The site on this bacterial DUF7718 domain-containing protein posed a problem of mixed chemistry. Along its strands and adjoining loop, aromatic rings lie among charged side chains and accessible backbone groups, so a binder has to cover nonpolar surface while still offering polar atoms a partner. All structures here were modelled, and every verdict on binding came from a computed assessment of the interface rather than a measurement.

Target sequence: MPKKEYKYPLTDIDVLHISFETKGGKLVQFSIRYRALIQSRWRTVLGVDNWYGTPHKHVYHKNGKEYKFPIYMDSQSAFDSMKSDIAQRYEKIKENYLYAT

Starting design, a 90-residue helical minibinder: MNPVEAVMKDFQDMLEQMDEQGFSVEEIERILKENFEESKEQLANWFKEQMAKEIKDKEELERAANRFLEQIEEKLDEMMAAFKARKEQQ

The binder met the target with its first two helices and the loop between them. Every substitution below was made in the binder, on the running best, which was initially this design.

## Round 1

As a result of F to L at position 23 and E to P at position 27, much predicted affinity was lost. The binder's loop residue F23 had rested against target H61, K65, E66 and Y67. Leucine reached only Y67, and neighbouring G22 lost its backbone hydrogen bond to K65. P27 still touched target T101, though proline may have strained helix 2.

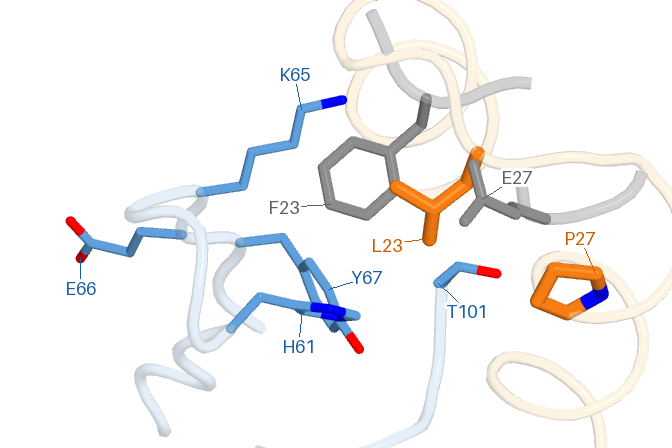
F to L at position 23 and E to P at position 27 near target H61, K65, Y67 and T101, with old side chains gray, new ones orange and target residues blue. Only one of the repeated predictions is pictured each time, with dashes for its possible hydrogen bonds; the text follows the consensus of the predictions, so the two can differ.

## Round 2

Status of G to Y at position 22, F to Q at position 23 and E to H at position 27: predicted affinity greatly diminished versus the running best. The model could not place this variant reliably. Replacing the flexible glycine bonded to target K65, or the ring beside it, may have disrupted the binder's loop.

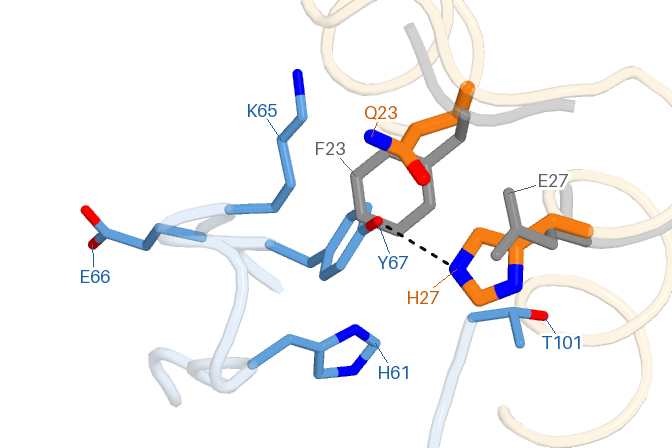
F to Q at position 23 and E to H at position 27, beside target H61, K65, Y67 and T101.

## Round 3

Versus the running best, the variant with F to Q at position 23, E to A at position 27 and I to L at position 31 was predicted to be much the weaker binder. Its placement was uncertain. Polar glutamine plausibly suited the patch around target Y67 poorly, but the residues packing against Y67 from helix 2 and against T101 had also changed.

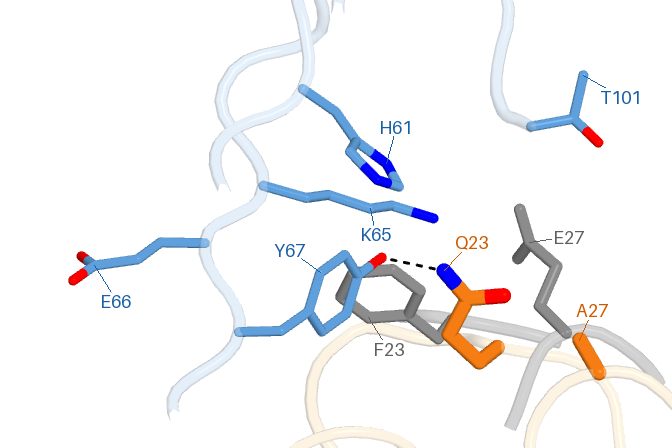
F to Q at position 23 and E to A at position 27, with target H61, K65, Y67 and T101.

## Round 4

Under Q to L at position 17, Q to R at position 42 and L to M at position 43, predicted affinity moved sharply downward. No dependable complex emerged. The binder's Q17 had only grazed the target, whereas Q42 and L43 had lain against target Y72, with Q42 also bonding to its backbone. The effects could not be separated.

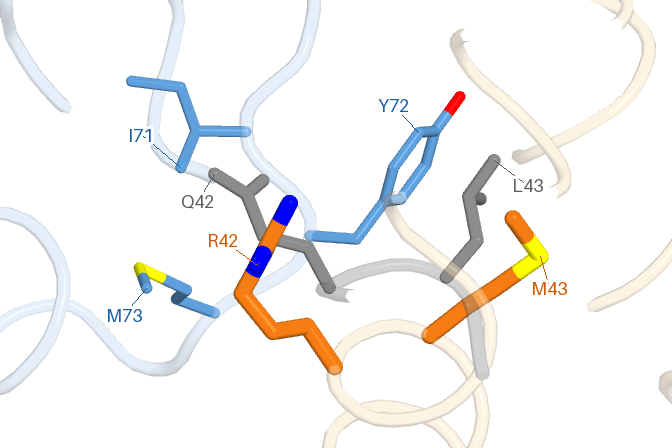
Q to R at position 42 and L to M at position 43, near target I71, Y72 and M73.

## Round 5

With D to S at position 10, G to E at position 22 and Q to L at position 42, a great deal of predicted affinity was lost. The binding mode was unresolved. Each original residue had hydrogen-bonded to the target, D10 and Q42 to Y72 and G22 to K65. Serine may be too short to stand in, and leucine's side chain cannot form such bonds.

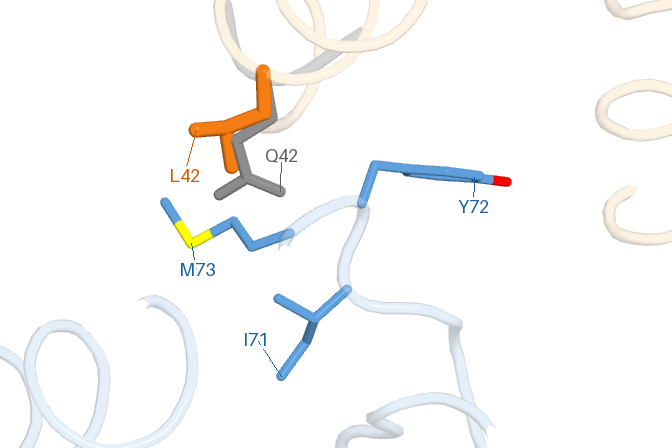
Q to L at position 42, laid onto the earlier design's pose beside target Y72 and M73.

## Round 6

Status of F to I at position 23 and N to D at position 35: computed affinity far below the running best. Isoleucine kept target K65 and Y67 but let go of H61 and E66. D35 still lay against target F69, now putting a negative charge beside a nonpolar ring, and the binder's Q42 lost its bond to the Y72 backbone. Either substitution could have been responsible.

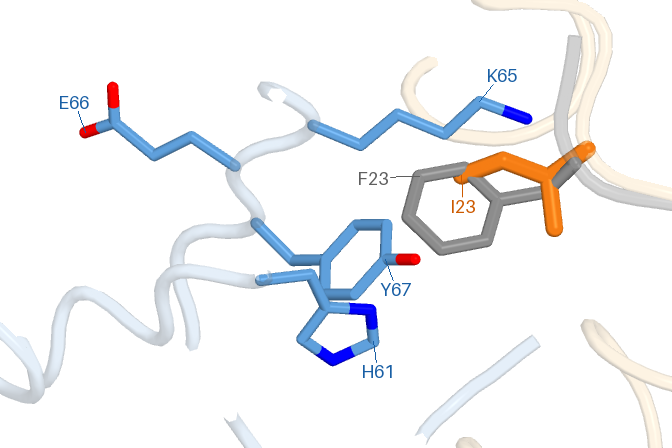
F to I at position 23, against target H61, K65, E66 and Y67.

## Round 7

The variant with M to S at position 14, Q to E at position 17 and I to V at position 31 was expected to bind far more weakly than the running best. It found no convincing position on the target. The binder's M14 and I31 had covered target F69 and Y67, respectively, and smaller side chains probably left those rings more exposed.

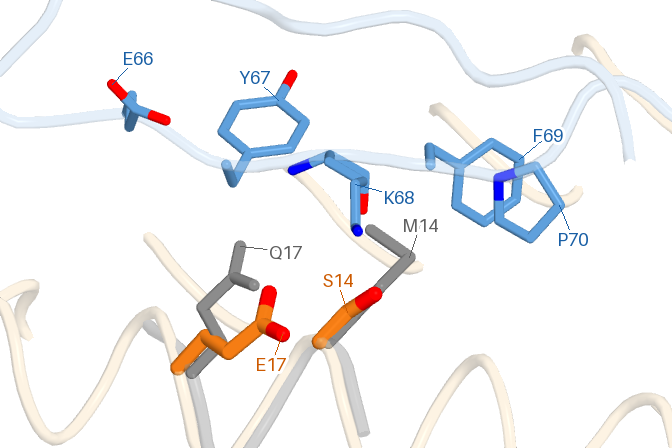
Q to E at position 17 and M to S at position 14, laid onto the earlier design's pose near target Y67, K68 and F69.

## Round 8

Under D to G at position 10, I to V at position 31 and Q to R at position 42, predicted affinity fell steeply. The fit could not be modelled with confidence. Glycine removed the side chain that had met target P70 and Y72, and may have loosened helix 1. V31 and R42 had each appeared in an earlier losing combination, never alone.

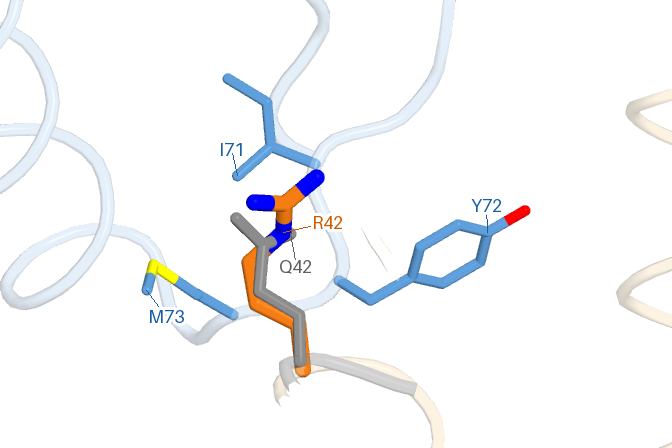
Q to R at position 42, laid onto the earlier design's pose by target Y72 and M73.

## Round 9

As a result of E to Q at position 27, N to Q at position 35 and E to R at position 49, predicted affinity was gained. On helix 2, Q27 added a hydrogen bond to the backbone of target T101. The longer Q35 stayed on target F69 and reached K57, while R49 bonded to the Y72 backbone where glutamate had made no lasting contact. The added bonds probably helped, although no substitution could be singled out. This became the running best.

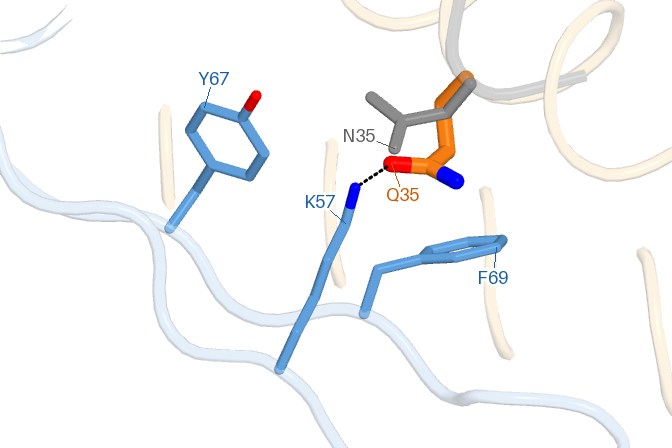
N to Q at position 35, among target K57, Y67 and F69.

## Round 10

Status of L to I at position 76: predicted affinity retained from the running best. Neither isomer engaged the target from this helix 3 position. The binder's Q35 picked up packing and a hydrogen bond with target Y67, to no evident benefit. The substitution was not kept.

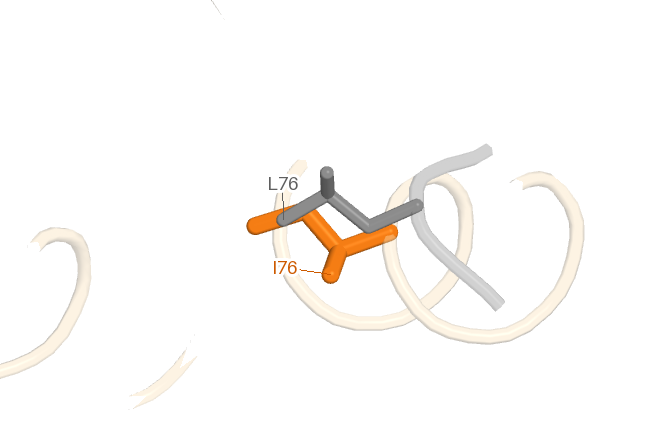
L to I at position 76, with no target residue close enough to draw.

## Round 11

Versus the running best, the variant with Q to L at position 21 was predicted to be the weaker binder by a wide margin. At the end of helix 1, glutamine had hydrogen-bonded to the backbone of target E66. Leucine merely brushed K65 and E66, suggesting that this stretch of strand needed a polar partner.

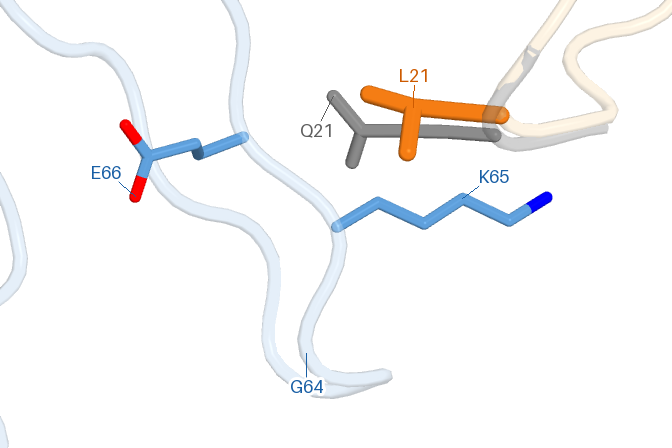
Q to L at position 21, next to target G64, K65 and E66.

## Round 12

Under S to Q at position 39, predicted affinity hardly moved. Serine had skimmed target F69, whereas glutamine reached from helix 2 to bond with the P70 backbone and lean on Y72. Losses elsewhere may have offset this, as binder F11, M14 and Q35 gave up contacts with target F69, Y67 and K57, respectively. Serine stayed.

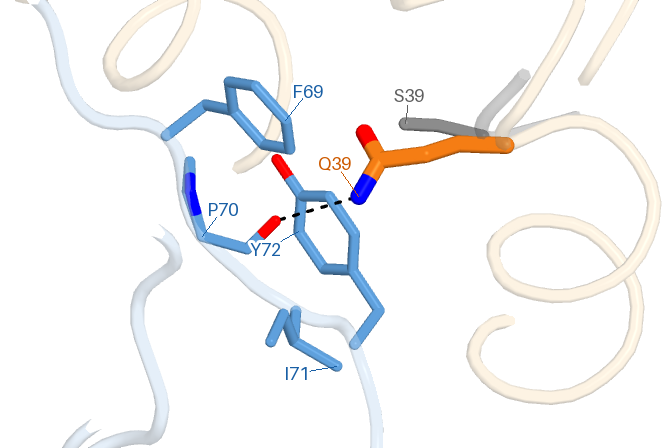
S to Q at position 39, alongside target F69, P70 and Y72.

## Round 13

As a result of Q to W at position 35, predicted affinity was lost. Tryptophan covered target F69 and P70 but gave up the hydrogen bond to K57, and the binder's E38 lost its salt bridge to that lysine. Binder F11 and M14 also slipped off target F69 and Y67. New packing by binder F23 and Q42 apparently did not compensate.

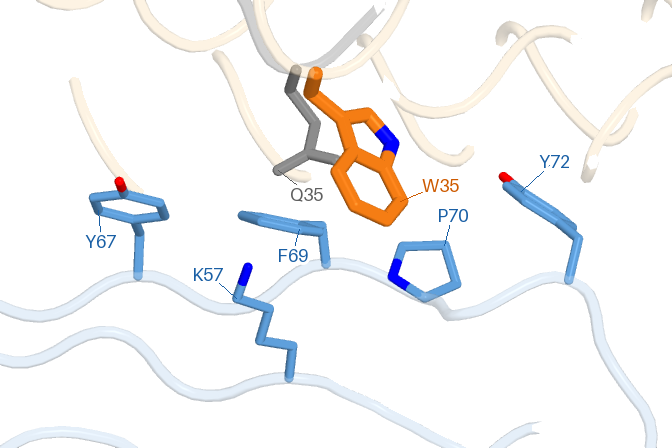
Q to W at position 35, near target K57, F69 and P70.

## Round 14

Status of F to I at position 23, R to L at position 30 and Q to F at position 35: predicted affinity diminished versus the running best. I23 touched target Y67 in place of H61 and K65, and L30 dropped arginine's bond to the T101 backbone. F35 spread over target F69, P70 and Y72 but lost K57, while the binder's G22 released K65. Trading hydrogen bonds for nonpolar contact seemed a poor exchange.

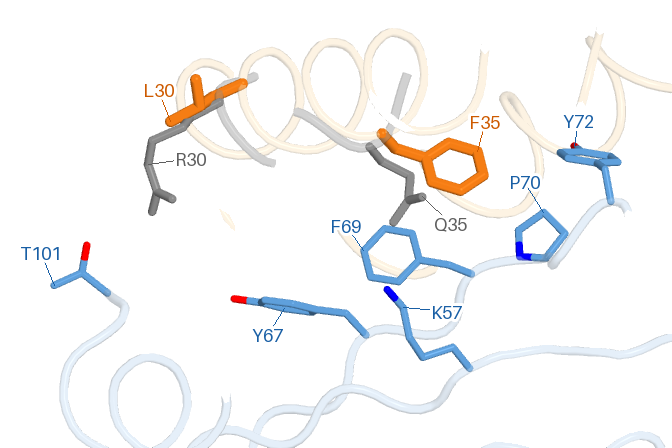
Q to F at position 35 and R to L at position 30, with target K57, F69, Y72 and T101.

## Round 15

The variant with F to L at position 11 was predicted to bind about as well as the running best. On helix 1, leucine scarcely reached target F69, where phenylalanine had packed, while the binder's Q35 gained contact with Y67. The ring seemed dispensable, but the substitution was not adopted.

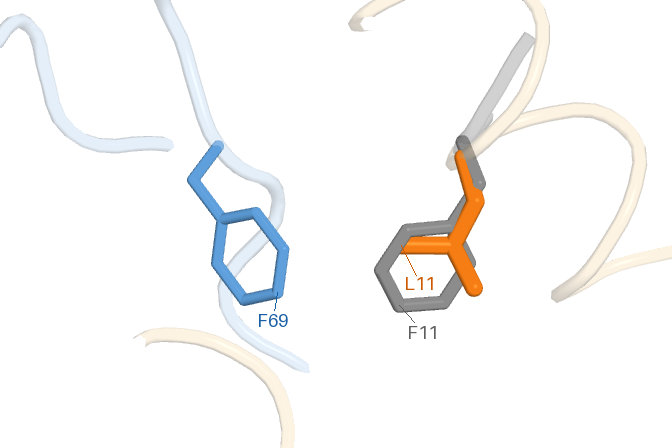
F to L at position 11, facing target F69.

## Round 16

Under D to M at position 10, predicted affinity dropped sharply. No trustworthy arrangement of the complex remained. Aspartate had rested on target P70 and hydrogen-bonded to Y72, and methionine is a poor hydrogen-bond acceptor. This lone change suggested that losing aspartate had also hurt in rounds 5 and 8.

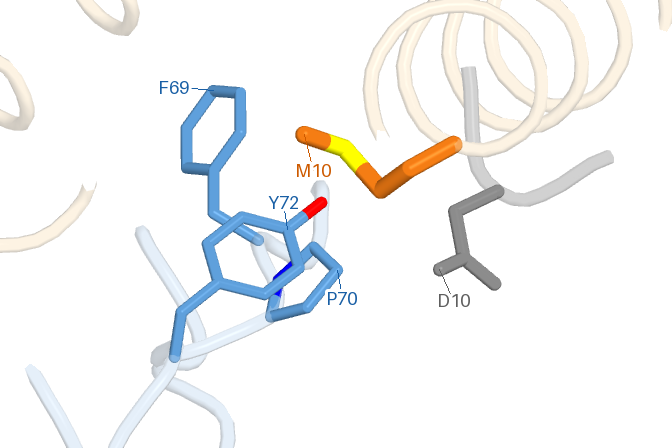
D to M at position 10, near target F69, P70 and Y72.

## Round 17

As a result of L to M at position 43, predicted affinity was gained. Both side chains packed against target Y72, and the binder's Q17 now met Y67. Flexible, sulfur-bearing methionine may have fitted the Y72 ring better, which would point to the accompanying substitutions as the trouble in round 4. This became the running best.

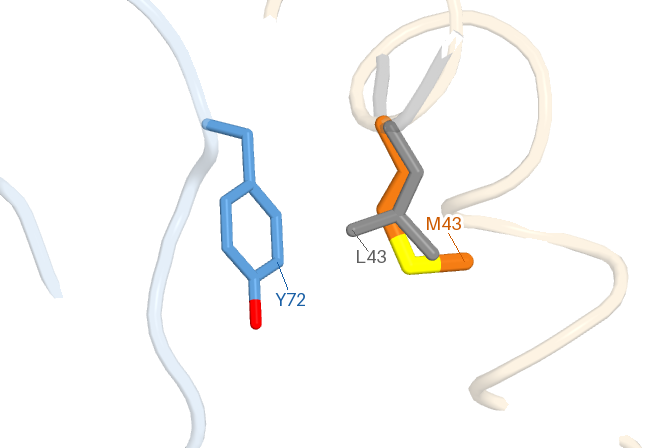
L to M at position 43, against target Y72.

## Round 18

Status of K to P at position 58: predicted affinity essentially unchanged from the running best. Neither residue held any contact with the target from this spot in helix 3. Proline appeared tolerated but was not carried forward.

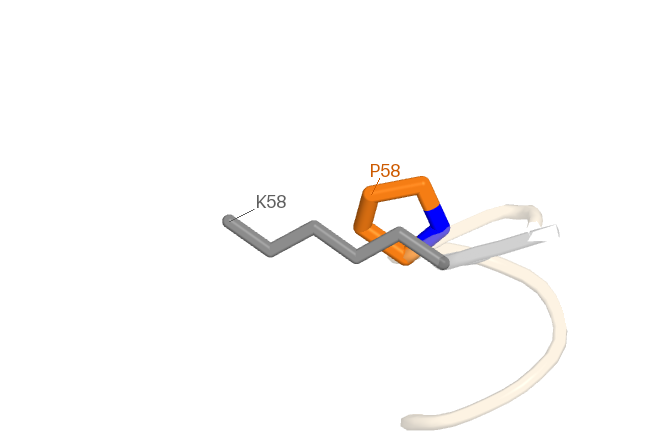
K to P at position 58, too far from the target for any of its residues to be drawn.

## Round 19

Versus the running best, the variant with M to L at position 14 and S to P at position 24 was predicted to be the stronger binder. L14 covered target Y67 and F69 as methionine had, position 24 stayed clear of the target, and the binder's Q17 stopped packing on Y67. The contacts did not explain the gain, though proline may have stiffened the loop. Both substitutions were kept.

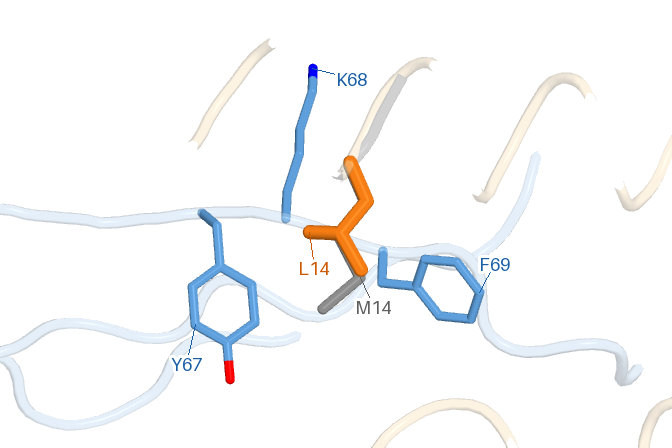
M to L at position 14, beside target Y67, K68 and F69.

## The final design

The best design overall combined the substitutions of rounds 9, 17 and 19. Its interface was modelled with confidence, and its predicted affinity was far above that of the start.

Final sequence: MNPVEAVMKDFQDLLEQMDEQGFPVEQIERILKEQFEESKEQMANWFKRQMAKEIKDKEELERAANRFLEQIEEKLDEMMAAFKARKEQQ

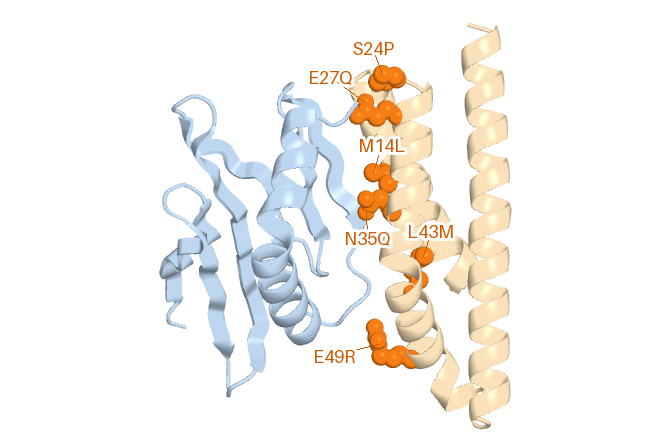
The whole final complex, with the target pale blue, the binder pale orange and side chains that differ from the start as orange spheres.

## What the target wants

The predictions favored nonpolar cover for the target's aromatic rings: binder L14, M18, F23 and I31 on Y67, L14 and F11 on F69, and V7, M43 and W46 on Y72. Methionine outperformed leucine at position 43, while position 11 tolerated leucine. Every variant lacking F23 fared worse, although each carried other substitutions.

Around that core, they favored hydrogen-bonding partners, most clearly binder D10 for target Y72, Q21 for the E66 backbone and Q35 for K57, which E38 also paired with. Binder G22, R30, Q42 and R49 bonded to the target backbone at K65, T101 and Y72, with less direct evidence for each.

The changes to avoid, by these predictions, were nonpolar replacements at binder positions 10 and 21, bulky aromatics at 35 and, more tentatively, smaller side chains on Y67 and F69. Extra contact brought no predicted gain when it displaced existing interactions.